User: The target is the HECT domain of rat E3 ubiquitin-protein ligase TRIP12.

Target sequence: PDHGYTHDSRAVKFLFEILSSFDNEQQRLFLQFVTGSPRLPVGGFRSLNPPLTIVRKTFESTENPDDFLPSVMTCVNYLKLPDYSSIEIMRDKLLIAAREGQQSFHLS

Starting minibinder: PIPSPGESEKEAEERLANLIELLLLILFAMAMQYFRAQGVPPDDADMAEVSAAMDRFLERLRNGMPNEKAFGLFMAVIEEIARRNQ

Predicted starting complex, target first:
Amino acid sequence: PDHGYTHDSRAVKFLFEILSSFDNEQQRLFLQFVTGSPRLPVGGFRSLNPPLTIVRKTFESTENPDDFLPSVMTCVNYLKLPDYSSIEIMRDKLLIAAREGQQSFHLS
Amino acid sequence: PIPSPGESEKEAEERLANLIELLLLILFAMAMQYFRAQGVPPDDADMAEVSAAMDRFLERLRNGMPNEKAFGLFMAVIEEIARRNQ
């Protein structure tokens, strides 16, 4: 079963390019989205426990991945990332999801 | 790193440092996922090799290698570690 993305996956290649384009605020929003904290733990990424896991968000045959936001399970450091058709869509959806997660007042 | 317009030298340095941490976070995630998928837990020597490969990834990017190519070279090391441990 496909529990995560392969190194040849388009989505992972997009992700590297997108992260390289982020400003300081976007970097903090992303980290807070995937891990629940705007900063990595003392010791950096190696101290994140469990390690971050990036999995393909799966959809029914009638659904278009481009219509859905990425989602996270921060208690286990999971990022569920749709296999978007373009880098521009992934960038927009990631930032929307990260900003909505930060602004969720009912989870304060 | 060269500051963007309206960005101080300190802000540019912070942005670069944070970028490096994010890239390494992704690299580490992909390596650990691969080892788990193969059922082959890395030992301390393997992890030292992973760290060295991450350093080479950063050096290759600094020297202008495209992200996709540098990532492919990184994952080739991860795949070799897993293969020899099977």

Model: All structures and binding outcomes here are computed, not measured.

User: Binder R15, in helix 1, touches target D23 and N24 and makes a backbone hydrogen bond with Q27. What does R15Y do to the complex's strength?

Model: It is predicted to weaken it. Tyrosine keeps target D23 and bonds to the F22 backbone, but loses N24 and Q27. Flexible, charged arginine probably suits this polar patch better, and it stays.

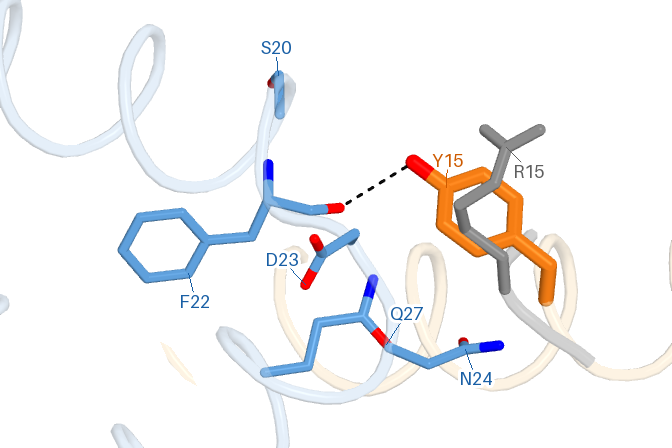
R15Y near target D23, N24 and Q27, with the old side chain gray, the new orange and target residues blue. Dashes in these pictures mark polar contacts in a single prediction; some don't hold up in repeat predictions, and the text doesn't count them.

User: Binder L27, in helix 1, rests on target F16. Does L27I disrupt association?

Model: No, predicted association is essentially unaffected. Isoleucine also reaches target F16, apparently an equivalent hydrophobic contact. Leucine stays.

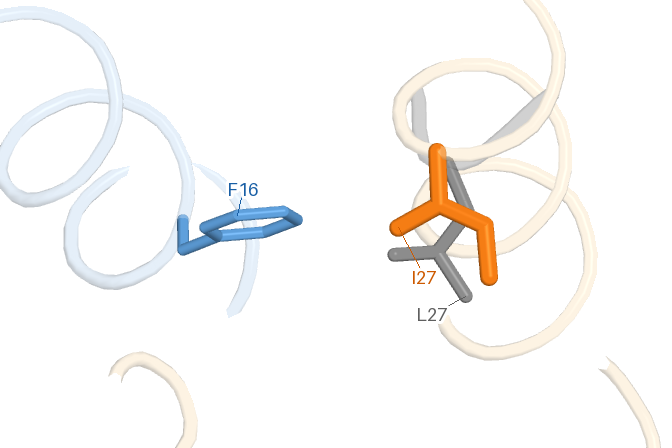
L27I beside target F16.

User: Binder Q33, in helix 1, contacts target T53 and I54, hydrogen-bonding to the latter's backbone. Any benefit from Q33N?

Model: None, it's a predicted liability. Asparagine touches only target T53, probably because its amide, one carbon shorter, cannot reach the backbone. Glutamine stays.

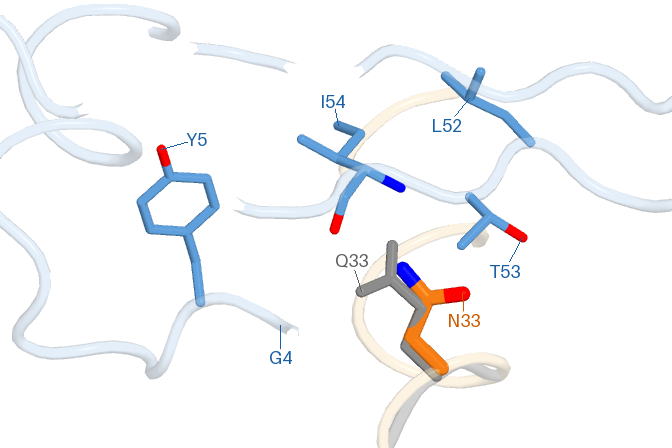
Q33N near target T53 and I54.

User: Binder S51, in helix 2, hydrogen-bonds to target R46. Can you tell me whether S51W damages the interface?

Model: Yes, modelled binding suffers. Tryptophan lies against target F45 and R46 but loses the hydrogen bond, and its bulk may disturb nearby packing. Serine stays.

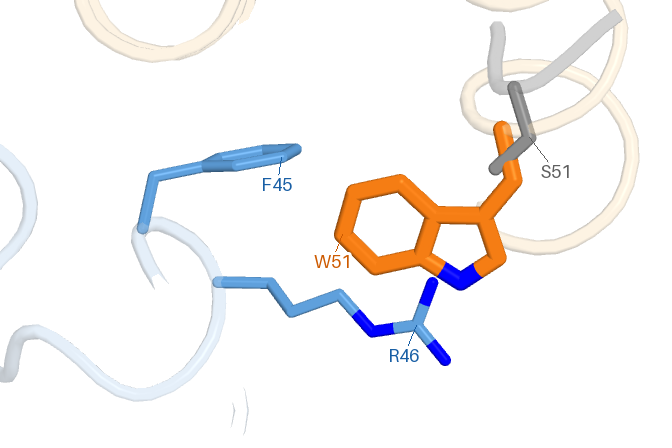
S51W beside target F45 and R46.

User: Binder N67, in helix 3, touches target F16 and hydrogen-bonds to E17. What would you expect from N67L?

Model: Expect weaker binding. Leucine touches both residues but cannot hydrogen-bond to the carboxylate, which likely explains the cost. Asparagine stays.

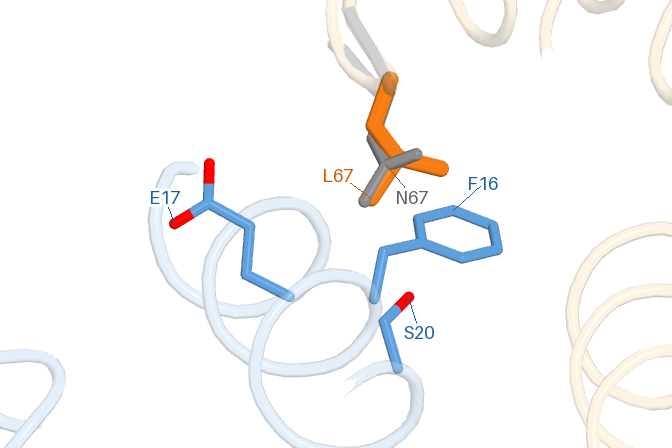
N67L near target F16 and E17.

User: Binder M54, in helix 2, leans on target F45. What does M54L do to the complex?

Model: It weakens it greatly in the prediction. Leucine still meets target F45, but helix 1 loses hydrogen bonds to target Q27 and I54. The branched side chain may shift how the binder sits. Methionine stays.

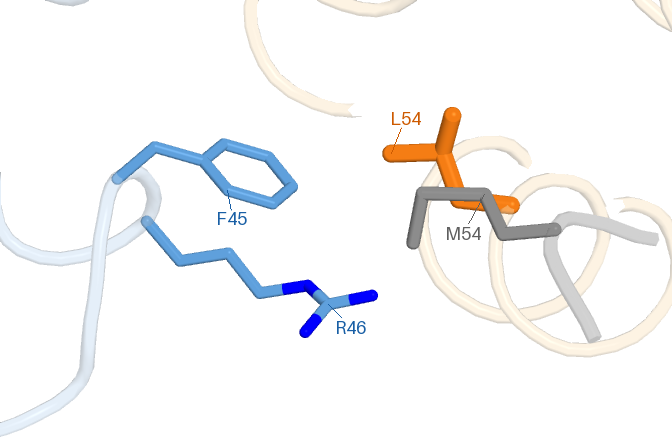
M54L near target F45 and R46.

User: Binder F71, in helix 3, contacts target H7, V12 and F16. Does F71Y disrupt association?

Model: No, predicted association improves slightly. Tyrosine keeps target V12 and F16, while helix 1 gains contacts with target L15 and L19, perhaps reflecting a snugger fit. F71Y is carried forward.

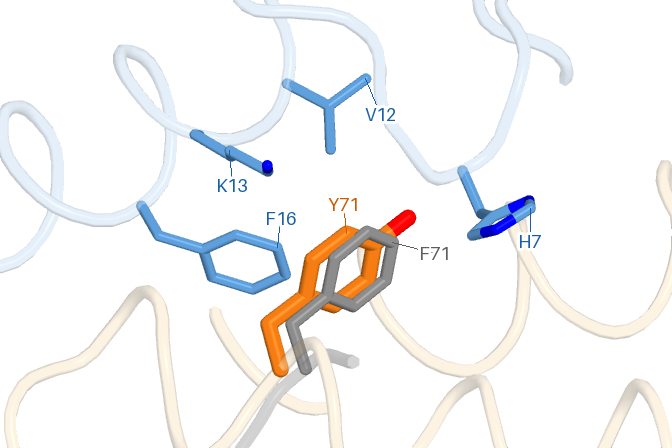
F71Y near target H7, V12 and F16.

User: With F71Y in place, binder M54 still touches target F45. Any benefit from M54L now?

Model: None, it's again a large predicted liability. The target F45 contact survives, but binder Q33 again loses its bond to target I54, suggesting that methionine's shape matters beyond its own site. It stays.

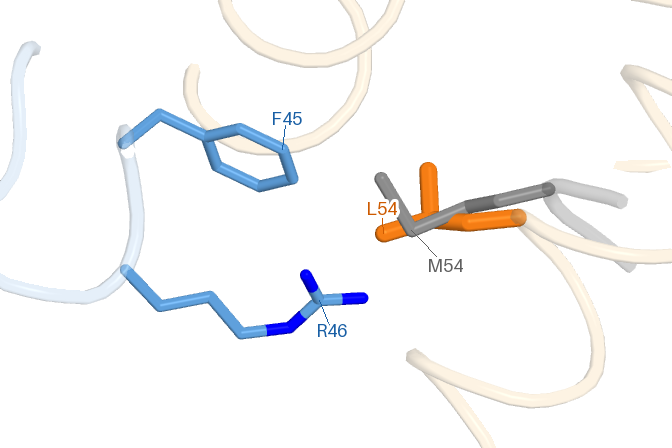
M54L beside target F45 and R46.

User: Binder L23, in helix 1, touches target F16. Can you tell me whether L23F damages the interface?

Model: No, modelled binding benefits slightly. The ring reaches both target F16 and L19, probably covering more hydrophobic surface. L23F joins the best design so far.

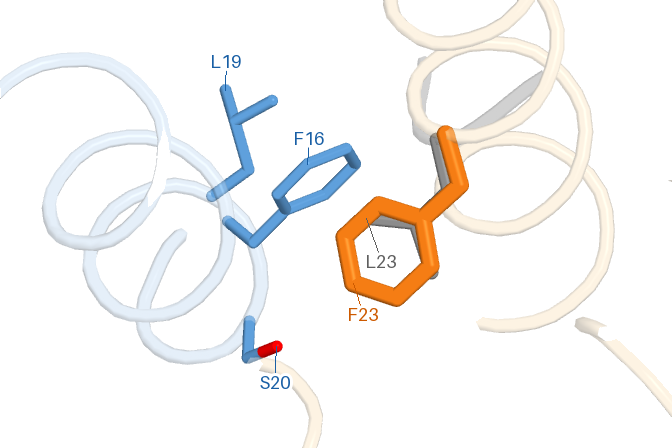
L23F near target F16, L19 and S20.

User: Binder L24, in helix 1, lies against target F45. What would you expect from L24S?

Model: Expect roughly unchanged binding. Serine still touches target F45, so a large hydrophobic side chain seems unnecessary here. Leucine stays.

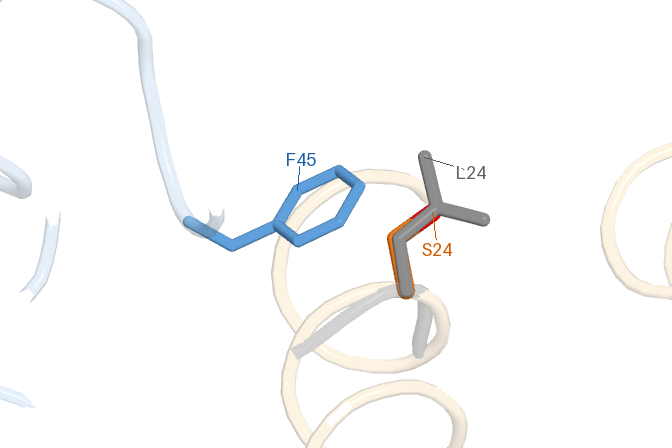
L24S beside target F45.

User: Binder F23 spans target F16 and L19. What does F23V do to the complex?

Model: Nothing notable is predicted. Valine keeps target F16 and loses L19, so the ring's extra reach seems a small advantage at most. Phenylalanine stays.

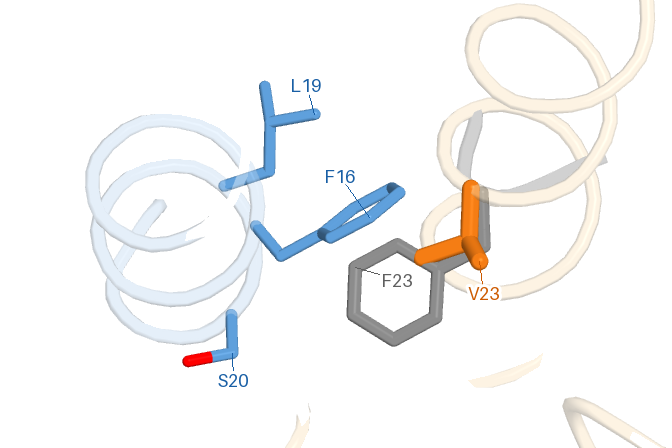
F23V near target F16 and L19.

User: Binder L25, in helix 1, contacts target F45 and L52. Does L25M disrupt association?

Model: No, predicted association improves slightly. Methionine keeps both and adds target L31 and L48, its longer, flexible chain probably filling this hydrophobic pocket better. L25M is carried forward.

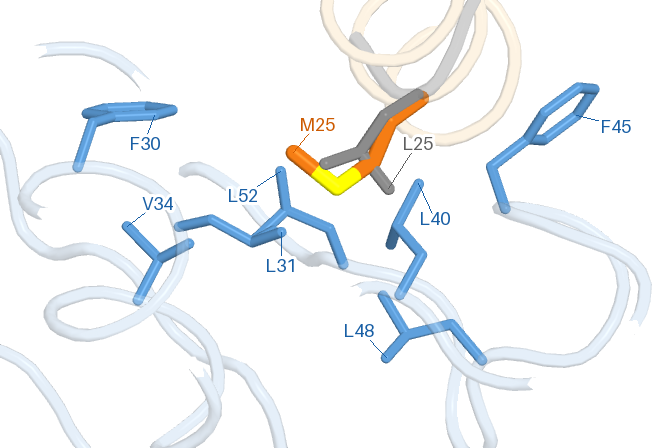
L25M among target L31, F45, L48 and L52.

User: Next to that methionine, binder L24 still meets target F45. Any benefit from L24S now?

Model: No predicted benefit, no harm. Serine again keeps the contact, which suggests a tolerant position. Leucine stays.

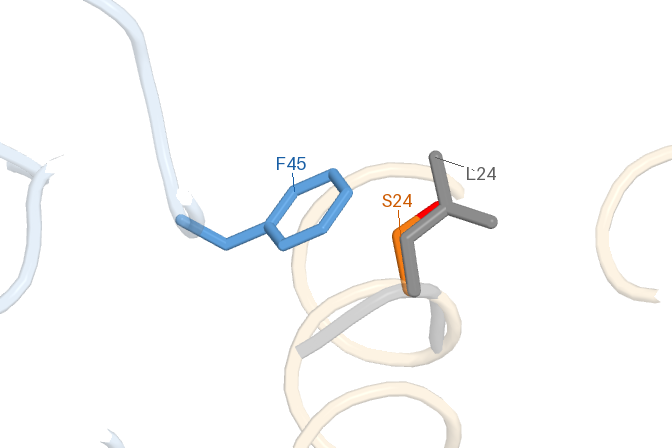
L24S next to target F45.

User: Binder L27 still rests on target F16. Can you tell me whether L27A damages the interface?

Model: Yes, modelled binding suffers. Alanine makes no consistent contact with the target, likely leaving its F16 less covered. The edit is set aside.

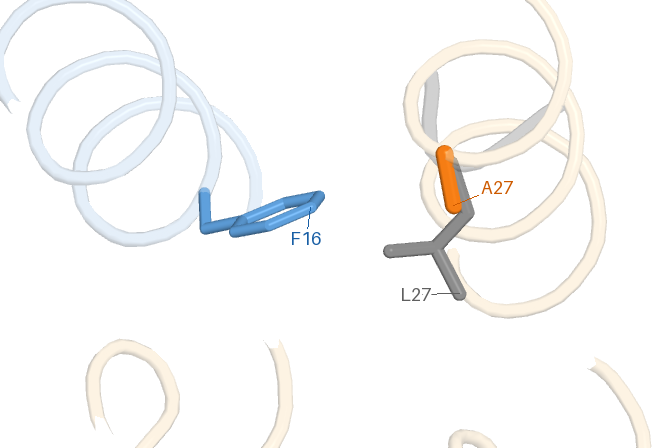
L27A near target F16.

User: Binder E21, in helix 1, touches target L40 and hydrogen-bonds to the F45 backbone. What would you expect from E21K?

Model: Expect roughly unchanged binding. Lysine loses the bond and only grazes target L40, though new contacts elsewhere, with target L31, R46 and P51, may compensate. Glutamate stays.

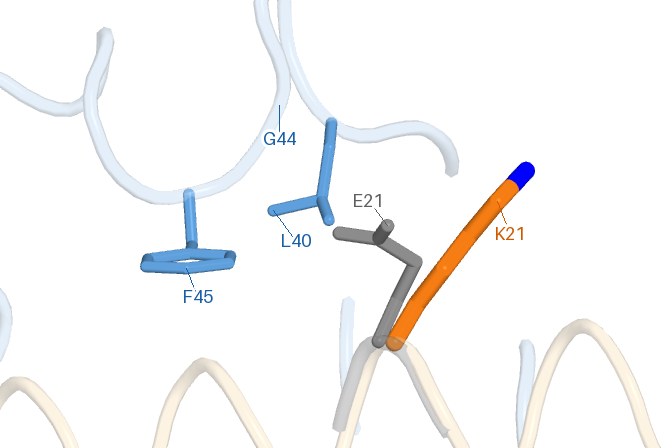
E21K near target L40, G44 and F45.

User: In helix 1, binder N18 brushes target N24 and Q27, binder I26 contacts target L15, F16 and I54, and binder L27 meets target F16. What does N18M/I26V/L27A do to the complex?

Model: It is predicted to strengthen it slightly. Methionine settles against target Q27 and L31, valine keeps isoleucine's partners, and alanine only skims target F16. The new packing may offset L27A, which is unfavorable alone, but no single edit can be credited. All three are carried forward.

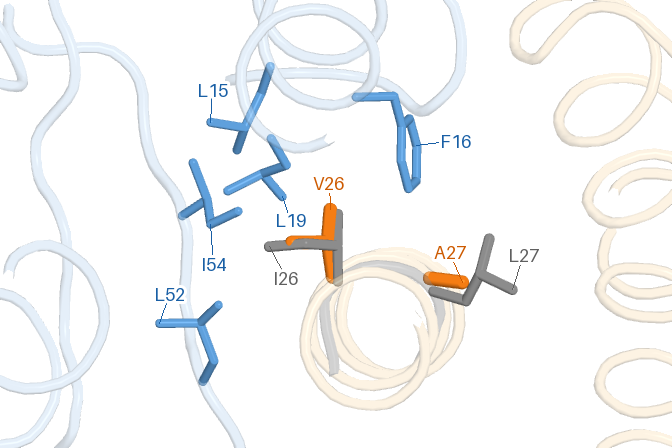
I26V/L27A near target L15, F16 and I54.

User: Binder L24 touches target F45. In helix 3, binder Y71 contacts target H7, V12 and F16, and binder E79 touches and hydrogen-bonds to target H7. Does L24S/Y71F/E79K disrupt association?

Model: No, predicted association is about the same. Serine keeps target F45, phenylalanine keeps target H7 and F16, and lysine also bonds to H7, plausibly because histidine can either donate or accept a hydrogen bond. Opposing effects could be cancelling. None of these edits is kept.

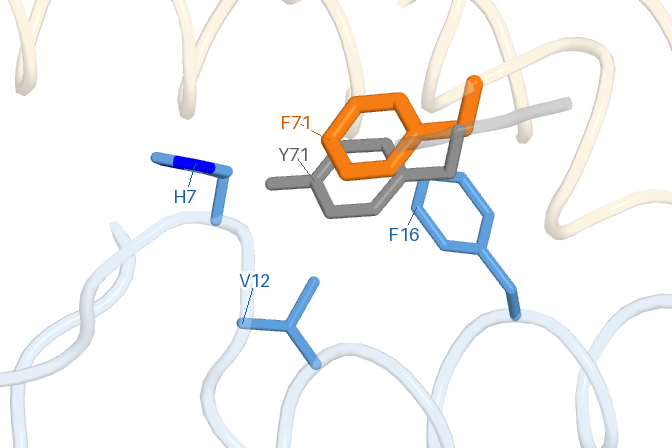
Y71F near target H7, V12 and F16.

User: Which design is best overall?

Model: The one carrying N18M/L23F/L25M/I26V/L27A/F71Y. Each step is slight, but together they give far better predicted binding than the start.

Final sequence: PIPSPGESEKEAEERLAMLIELFLMVAFAMAMQYFRAQGVPPDDADMAEVSAAMDRFLERLRNGMPNEKAYGLFMAVIEEIARRNQ

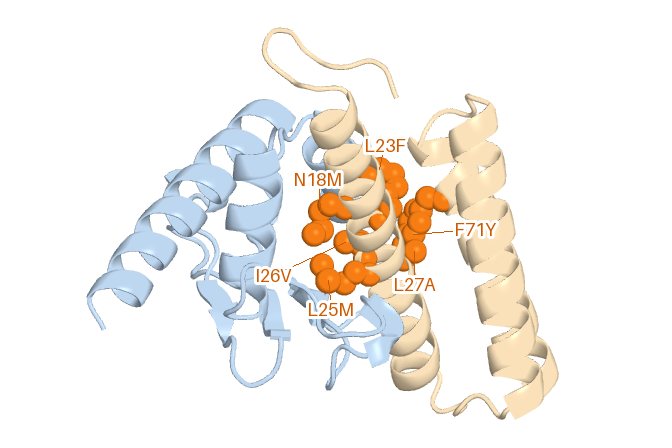
The final complex, with the target pale blue, the binder pale orange and side chains that differ from the start as orange spheres.

User: What does this target want from a binder?

Model: The predictions favor hydrophobic coverage of two patches. Around target F16 and L19, they slightly prefer phenylalanine to leucine at binder position 23, though valine does about as well, and tyrosine to phenylalanine at 71. Around target F45, they favor flexible methionine over leucine, slightly at binder position 25 and strongly at 54. Methionine at binder position 18 and valine at 26 are supported only as part of a combination.

Around those patches, the predictions favor polar side chains with the reach to hydrogen-bond: binder R15 near target Q27, binder Q33 at the target I54 backbone, and binder N67 at target E17. Binder positions 21 and 24 tolerate the edits tried.

They argue against tyrosine at binder position 15, a shorter amide at 33, tryptophan at 51, leucine at 67, alanine at 27 on its own and, most of all, leucine at 54.